The target was the peptidase S24/S26A/S26B/S26C domain-containing protein of Hydrocarboniphaga effusa.

Target sequence: MDDVGISAIDIDRQLVRFPSRTFVAQIEGESMIEAGLLDKDFVVAERESHCRHGDIVVALVDGSVTVKYLRDENGEVFLRPANKAHTDIRPKRELQILGLVVGSFRKMV

Starting antibody Fv, numbered sequentially along each chain: VH: QVQLQESGPGLVKPSQTLSLSCTVSGGSIDFDKYFWSWIRQYPGKGLEWIGYIRQSRSIFYNPSLKSRITISQHTSENQFSLKLNSVTVADTAVYYCARGVRKGIQPAYLDIWGQGTMVTVSS VL: QSVLTQPPSASGSPGQSVTISCTGTSSDTGRFMVISWYQHHPGKAPKLIISEVSKRPSGVPDRFSGSKSGNTASLTVSGLQAEDEAEYYCSSLTYNLHVVFGGGTKLTVL

Predicted complex (target, then binder):
């Protein structure tokens, strides 16, 4: 009899919709803990996907790569952490949206 | 039916500022699902994007022109404008304004274009 | 900066099909590549003929079609007619939320 352990779940097929334009990044720090993304977690991100207000994105902002909520309020585009101890990031020089976060995983061992 | 019309001088002297307006009719410029863009074409060359503005005055410029351009939205006149400083003969081109449709925060395509206005930079 | 490469020219006889390519560099245009195509007859306003890779706006003949594979988008004009003689430009978004145009392709109908 197959139980759940014998019917292997293909992580690639569960998380990756577009292999040729999907990448993985590792979370560093606690800025997204209220979204359930902890230090050393991995996010699965899609290039070339449209990004909207409220999405989690991988972005390059003023020289630093970060994972944050995307905010589009009154036409102003900025990034918001999921952590009350952190503040919004408003780009001063540049903003590049590197990918739309579509999933995450955590290695326990 | 939304239409766009460019207006401004056809002749500008070197080192002066080129000022163009785009008048929007049949629709409102104060509508955040759109962005408002300037594009130009030098004779015998392809299209070059200049920049665009969103309702909230979020403005994006072509880096090659960034230090010389200003794009502004004038909601009460239902217009948006382009100023290009310190022009040279290389700025001689047909200038188009265009309405763009965005998807989320990103521009997607330019669905309505003006007829274009020829600007010659010459002493 | 982002570069979209198109052949400078293309040609075909009436009734034939012509395909125009638009290729981005992997470092720039492969991210947020939302392809659109514009037809430009000299002296007139450019006209959107394909949006979002393959969508055809109302009023554009169905002999115009678009597709994308990897970092290359294609515009196909089937059943070629004399009025299709024009310049064709692809356009895409870059990571910086900027707009770029390809260099343009002059389509000649023989």
């Amino acid at each position: 009899m197959d139980d759940v352990g014998i019917s292997a779940i293909d992580i690639d097929r569960q998380l990756v919709r577009f292999p040729s334009r999907t990448f993985v990044a590792q979370i560093e720090g606690e800025s997204m803990i209220e979204a359930g993304l902890l230090d050393k977690d991995f996010v699965v991100a899609e290039r070339e996907s449209h990004c909207r207000h409220g999405d989690i994105v991988v972005a390059l902002v003023d020289g630093s790569v970060t994972v944050k909520y995307l905010r589009d309020e009154n036409g102003e585009v900025f990034l918001r952490p999921a952590n009350k101890a952190h503040t919004d990031i408003r780009p001063k020089r540049e903003l590049q949206i590197l990918g739309l976060v579509v999933g995450s995983f955590r290695k326990m061992v | 039916q939304v239409q766009l019309q460019e207006s401004g001088p056809g002749l500008v002297k070197p080192s002066q500022t080129l000022s163009l307006s785009c008048t929007v009719s049949g629709g409102s410029i104060d509508f955040d699902k759109y962005f408002w863009s300037w594009i130009r074409q030098y004779p015998g060359k392809g299209l070059e994007w200049i920049g665009y503005i969103r309702q909230s005055r979020s403005i994006f410029y072509n880096p090659s022109l960034k230090s010389r351009i200003t794009i502004s939205q004038h909601t009460s006149e239902n217009q948006f404008s382009l100023k290009l400083n310190s022009v040279t003969v290389a700025d001689t081109a047909v200038y188009y304004c265009a309405r763009g449709v965005r998807k989320g925060i990103q521009p997607a395509y330019l669905d309505i274009w003006g007829q274009g206005t020829m600007v010659t930079v010459s002493s | 900066q982002s570069v979209l490469t198109q052949p400078p020219s293309a040609s075909g006889s009436p009734g034939q099909s012509v395909t125009i390519s638009c290729t981005g560099t992997s470092s720039d245009t492969g991210r947020f590549m939302v392809i659109s195509w514009y037809q430009h007859h000299p002296g007139k306003a450019p006209k959107l003929i394909i949006s979002e890779v393959s969508k055809r706006p109302s009023g554009v003949p169905d002999r115009f079609s678009g597709s994308k594979s990897g970092n290359t988008a294609s515009l196909t004009v089937s059943g070629l007619q004399a009025e299709d003689e024009a310049e064709y430009y692809c356009s895409s978004l870059t990571y910086n939320l900027h707009v770029v145009f390809g260099g343009g392709t002059k389509l000649t109908v023989l």

All structures and binding changes described here were computed predictions, not measurements.

Trial 1 combined light-chain V34I and Y95F, and binding was expected to be weaker than that of the starting parent sequence. Val34 had rested against target His50, and Tyr95 against target Gln96 and Leu98. The variant could not be placed reliably, so neither the added carbon nor the lost hydroxyl could be singled out.

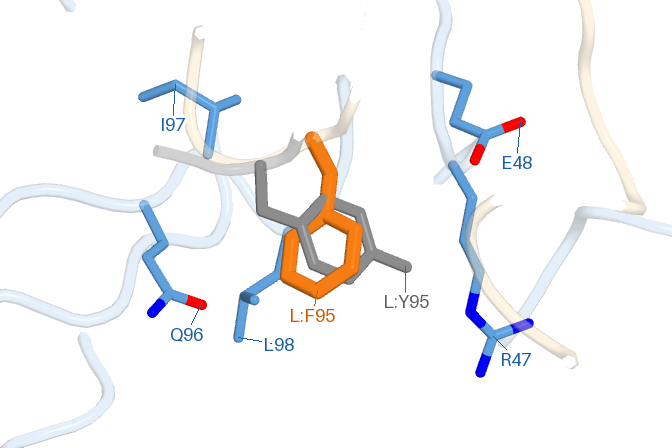
Light-chain Y95F near target Gln96 and Leu98, with the old side chain gray, the new one orange and target residues blue. The close-ups each come from a single predicted structure, whose polar contacts are dashed; only those that persist from model to model count as bonds in the text.

In trial 2, heavy-chain I105V and light-chain G30S raised the predicted affinity. Val105 kept the backbone hydrogen bond to target Cys51 and the packing against Leu70, Asp72 and Val77, but no longer reached Ile97. Ser30 made no lasting contact, whereas Gly30 had grazed target Glu48. The largely hydrophobic patch apparently accommodated valine, although these contacts did not explain the gain. Both edits entered the parent sequence.

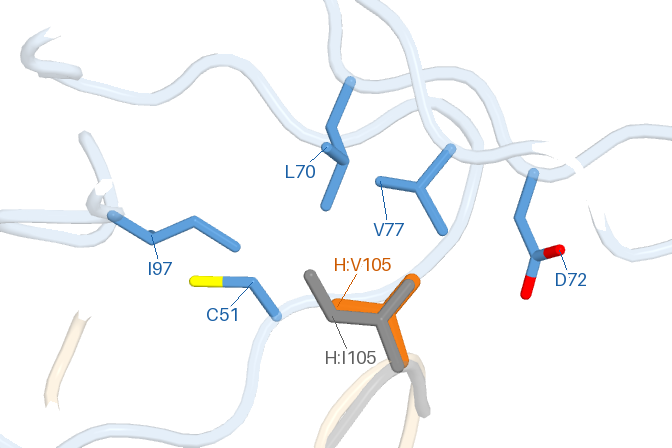
Heavy-chain I105V with target Cys51, Leu70, Asp72, Val77 and Ile97.

With heavy-chain A108I and light-chain V34F, the trial 3 variant was predicted to bind about as avidly as the parent sequence. Ile108 brushed target His50, where alanine had made no steady contact. Phe34 extended valine's packing from target His50 to Glu48 and Ser49, and light-chain Glu52 gained a hydrogen bond to that histidine. The extra contacts brought no evident advantage, and the variant was set aside.

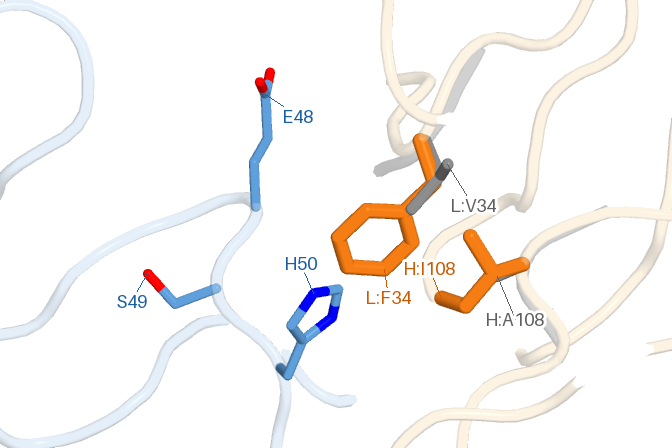
Light-chain V34F and heavy-chain A108I with target Glu48, Ser49 and His50.

Trial 4 introduced heavy-chain R54N and light-chain N96T, and computed binding compared very unfavorably with the parent sequence. Arg54 had formed a salt bridge with target Asp72, while Asn96 had only skimmed target Leu95 and Gln96. No dependable complex emerged. Loss of the charge pair was a plausible cause, though it was not tested alone.

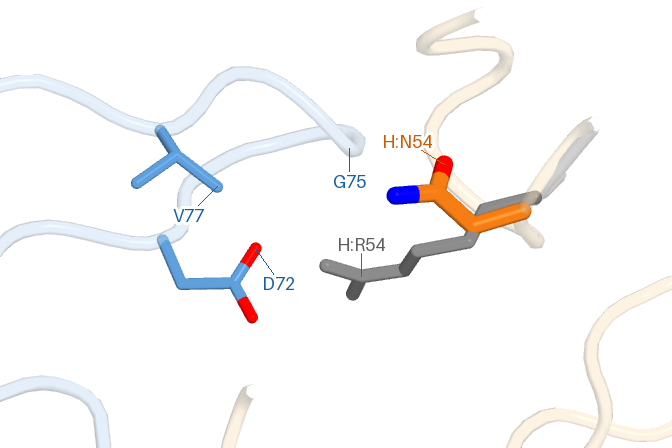
Heavy-chain R54N, overlaid on the parent pose, with target Asp72, Gly75 and Val77.

For heavy-chain G104D and Q106Y in trial 5, expected binding was on par with the parent sequence. Gly104 had lightly touched target Cys51 and Arg52; in a shifted pose, Asp104 hydrogen-bonded to target His50. Tyr106 preserved glutamine's hydrogen bond to the target Cys51 backbone, and heavy-chain Phe60 gained packing against target Val77 and Leu95. However, heavy-chain Val105 lost its backbone hydrogen bond and Lys103 its packing, suggesting that gains and losses cancelled. Neither edit was kept.

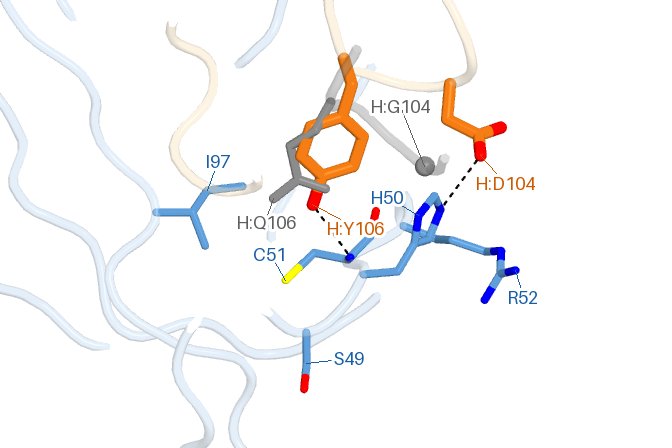
Heavy-chain Q106Y and G104D with target His50, Cys51 and Arg52.

In trial 6, heavy-chain S58T and V105I sharply lowered the predicted affinity, leaving the binding geometry uncertain. Ser58 had sat against target Gly75 and hydrogen-bonded to its backbone. Because Ile105 had been accommodated in the starting design, crowding by threonine's extra methyl group may have contributed, alone or together with the reversion.

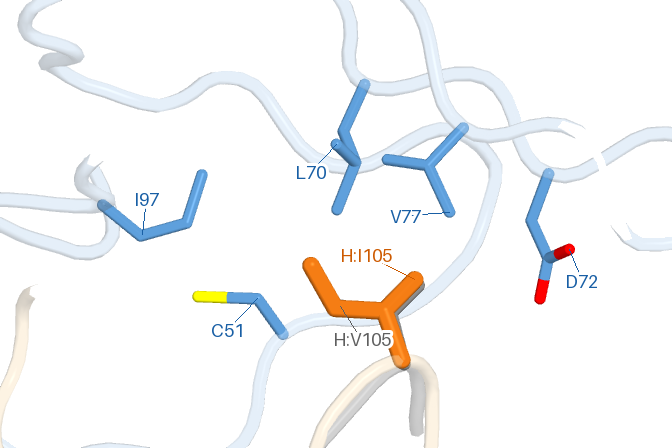
Heavy-chain V105I with target Cys51, Leu70, Asp72, Val77 and Ile97.

With heavy-chain R57K and Q106G, the trial 7 variant was predicted to bind far less avidly. Arg57 had made only glancing contact with target Asn74 and Gly75, whereas Gln106 had packed against target His50 and bonded to the Cys51 backbone. Glycine may have removed this support and loosened the loop, but no reliable structure was available to confirm it.

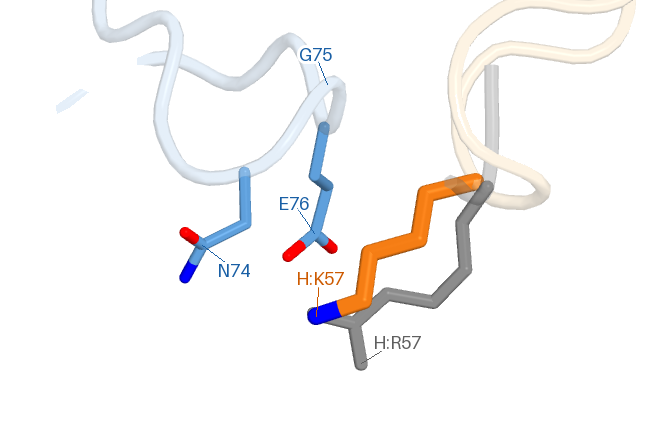
Heavy-chain R57K with target Asn74, Gly75 and Glu76.

Trial 8 paired heavy-chain G104D with V105K, and computed binding fell far below that of the parent sequence. No clear binding mode was found. Asp104 had been tolerated alongside Tyr106, so a likelier difficulty was charged lysine where valine had met target Leu70 and Val77, although aspartate could also have been costly in this context.

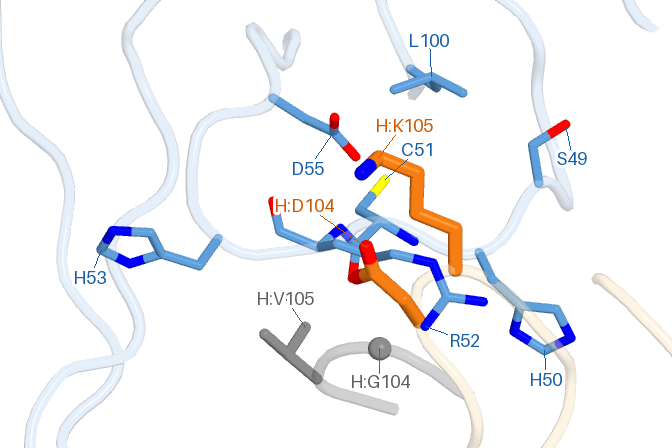
Heavy-chain V105K and G104D, overlaid on the parent pose, with target His50, Cys51, Arg52 and His53.

For heavy-chain K103L and light-chain M33N in trial 9, binding was expected to be weaker. Leu103 lay against target His50 as lysine had, but Asn33 exchanged methionine's packing against target Glu48 for faint contacts with Arg21 and Glu48. New backbone hydrogen bonds from light-chain Arg31 and Phe32 to target Glu48 apparently did not offset the reduced packing or the lost positive charge.

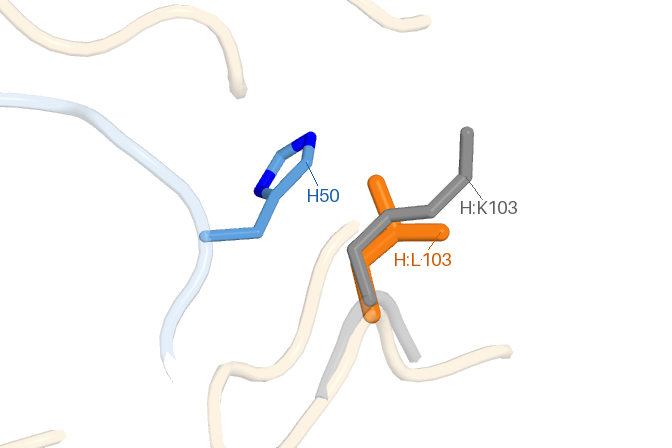
Heavy-chain K103L with target His50.

In trial 10, light-chain Y95R and N96V greatly reduced the modelled affinity. Tyr95 had shared a backbone hydrogen bond with target Ile97, and Asn96 had grazed target Leu95 and Gln96. The variant's orientation was unresolved, but replacing an aromatic ring and a polar amide may have disturbed the loop's fit along this target strand.

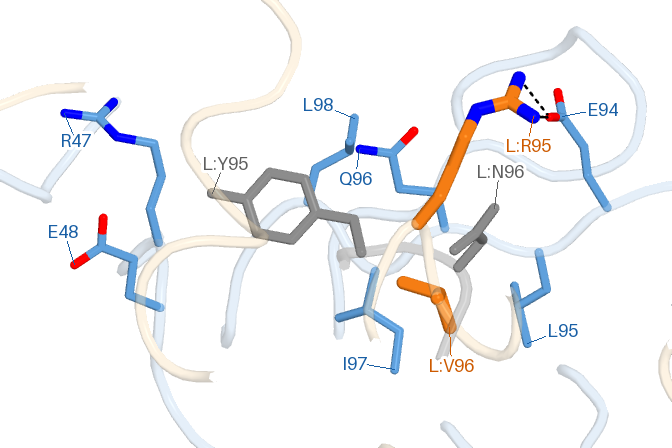
Light-chain Y95R and N96V with target Leu95, Gln96, Ile97 and Leu98.

With heavy-chain G104N and light-chain R31H, the trial 11 variant was predicted to bind much less avidly and could not be positioned with confidence. Arg31 had lain near the like charge of target Arg47, so histidine might have eased repulsion. Any such benefit was outweighed, perhaps by adding a side chain where Gly104 had approached target Cys51 and Arg52.

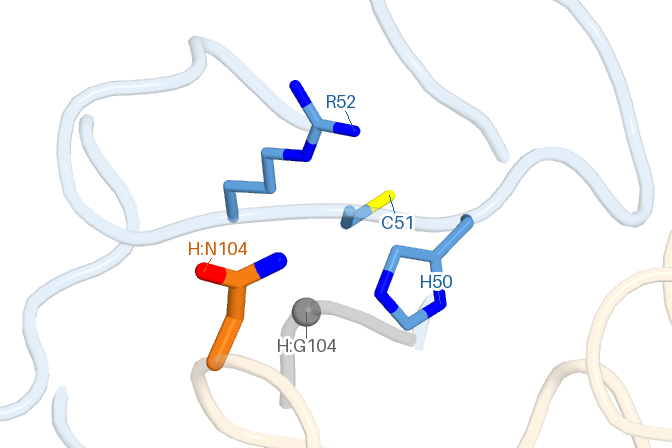
Heavy-chain G104N with target His50, Cys51 and Arg52.

Trial 12 combined heavy-chain I59T with light-chain V34F, and computed binding compared very favorably with the parent sequence. Neither Ile59 nor Thr59 made steady target contact, and Phe34, like valine, rested against target His50. The pose shifted, and light-chain Ser30, Glu52 and Asn96 gained hydrogen bonds to target Gln96, His50 and the Arg93 backbone, respectively. Light-chain Arg31 no longer lay near target Arg47, although light-chain Tyr95 lost its backbone bond and heavy-chain Gln106 its packing. Added hydrogen bonding and reduced repulsion plausibly explained the gain, but Phe34 had brought no improvement in trial 3 and could not take sole credit. Both edits entered the parent sequence.

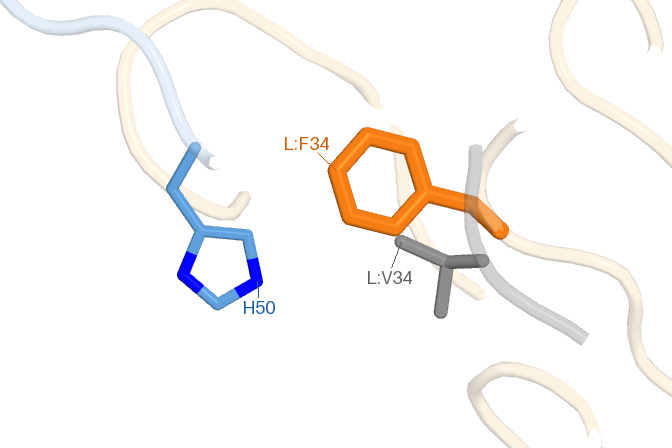
Light-chain V34F with target His50.

For heavy-chain K103Y and G104L in trial 13, binding was expected to be far weaker than that of the new parent sequence. Lys103 had lain against target His50, with Gly104 just reaching target Cys51 and Arg52. The bulkier replacements may have crowded this target loop, though the predicted structure was too uncertain to show it.

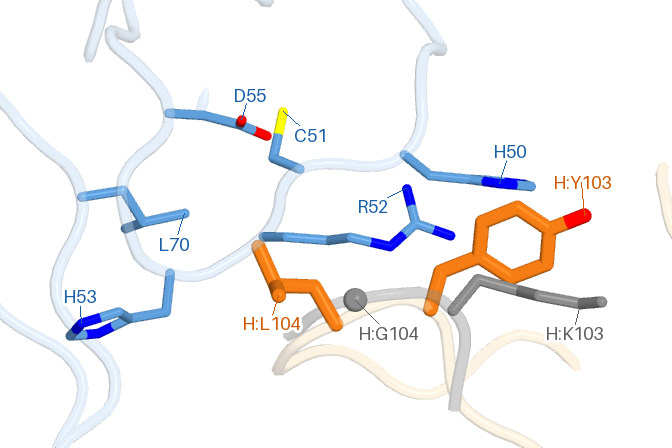
Heavy-chain G104L and K103Y, overlaid on the parent pose, with target His50, Cys51 and Arg52.

In trial 14, heavy-chain S56A and G104S cut the predicted affinity steeply and gave no trustworthy complex. Ser56 had contacted target Asn74, and alanine removed its hydroxyl. Ser104, though small, may have restricted backbone conformations open to glycine. The two effects could not be separated.

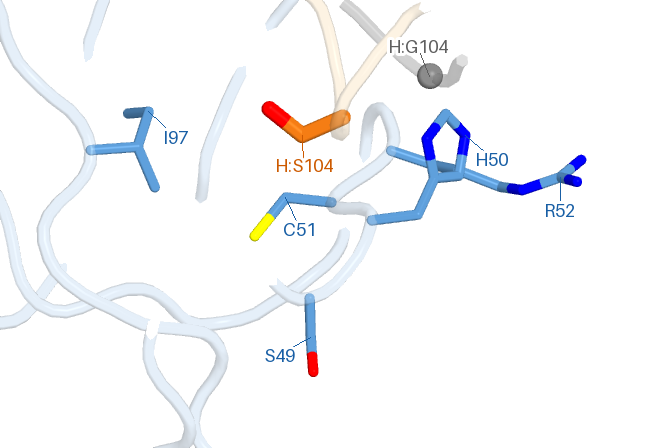
Heavy-chain G104S with target His50, Cys51 and Arg52.

With heavy-chain R54K and light-chain Y95Q, the trial 15 variant was predicted to bind far less avidly, and its contacts were undetermined. Lysine kept the positive charge but lacked the reach and forked guanidinium group that arginine had offered target Asp72. Glutamine removed the ring of Tyr95, which had packed against target Gln96. Either loss could have mattered.

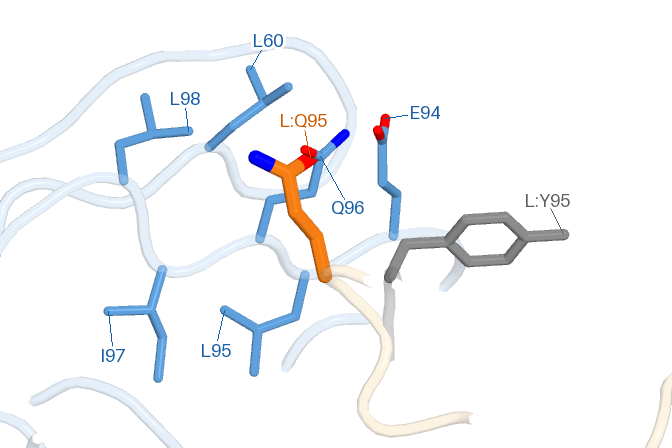
Light-chain Y95Q, overlaid on the parent pose, with target Leu95, Gln96, Ile97 and Leu98.

Trial 16 combined heavy-chain G104D with light-chain L97E, and computed binding was much poorer than for the parent sequence. Leu97 had made hydrophobic contact with target Val77, an unpromising partner for glutamate, while aspartate again replaced the glycine beside target Cys51. Without a well-defined complex, neither edit could be blamed alone.

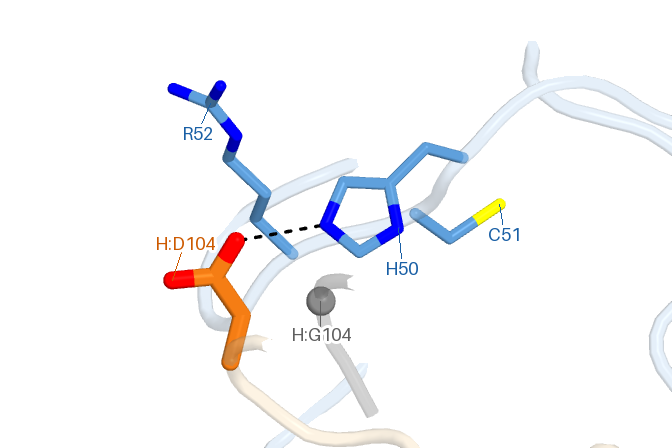
Heavy-chain G104D with target His50, Cys51 and Arg52.

The best design came from trial 12 and carried heavy-chain I59T and I105V with light-chain G30S and V34F. It was predicted to bind far better than the starting design, with moderate confidence in its interface.

Final sequence: VH: QVQLQESGPGLVKPSQTLSLSCTVSGGSIDFDKYFWSWIRQYPGKGLEWIGYIRQSRSTFYNPSLKSRITISQHTSENQFSLKLNSVTVADTAVYYCARGVRKGVQPAYLDIWGQGTMVTVSS VL: QSVLTQPPSASGSPGQSVTISCTGTSSDTSRFMFISWYQHHPGKAPKLIISEVSKRPSGVPDRFSGSKSGNTASLTVSGLQAEDEAEYYCSSLTYNLHVVFGGGTKLTVL

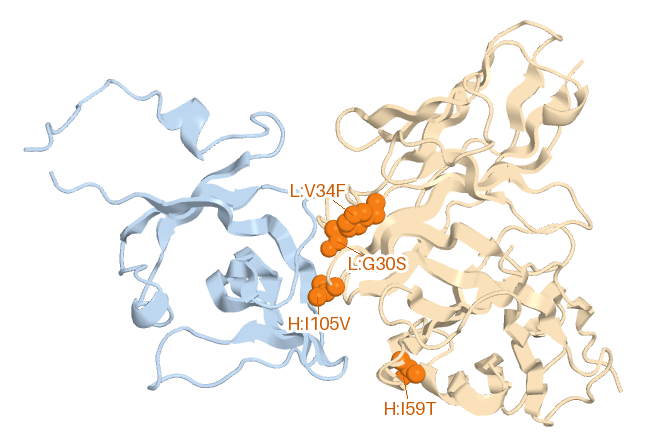
The whole final complex, with the target pale blue, the binder pale orange and side chains that differ from the start as orange spheres.

Overall, the predictions favored heavy-chain arginines at 54 and 102 to pair with target Asp72, and small serines at 56 and 58 beside target Asn74 and Gly75. A compact hydrophobic residue at heavy-chain 105 suited target Leu70 and Val77, while its backbone and the neighboring Gln106 bonded to target Cys51. The favored light-chain surface placed aromatic Phe34 and acidic Glu52 at target His50, Met33 and basic Lys68 at target Glu48, and hydrophobic Leu97 at target Val77. Light-chain Ser30 and Tyr95 met target Gln96, with light-chain Asn96 bonding to nearby target backbone.

The predictions disfavored variants that replaced heavy-chain Arg54 or light-chain Tyr95, or put charge against target Val77. Every replacement of heavy-chain Gly104 also fared badly, except aspartate accompanied by Tyr106. Because all edits came in pairs, these preferences for individual positions remained inferences.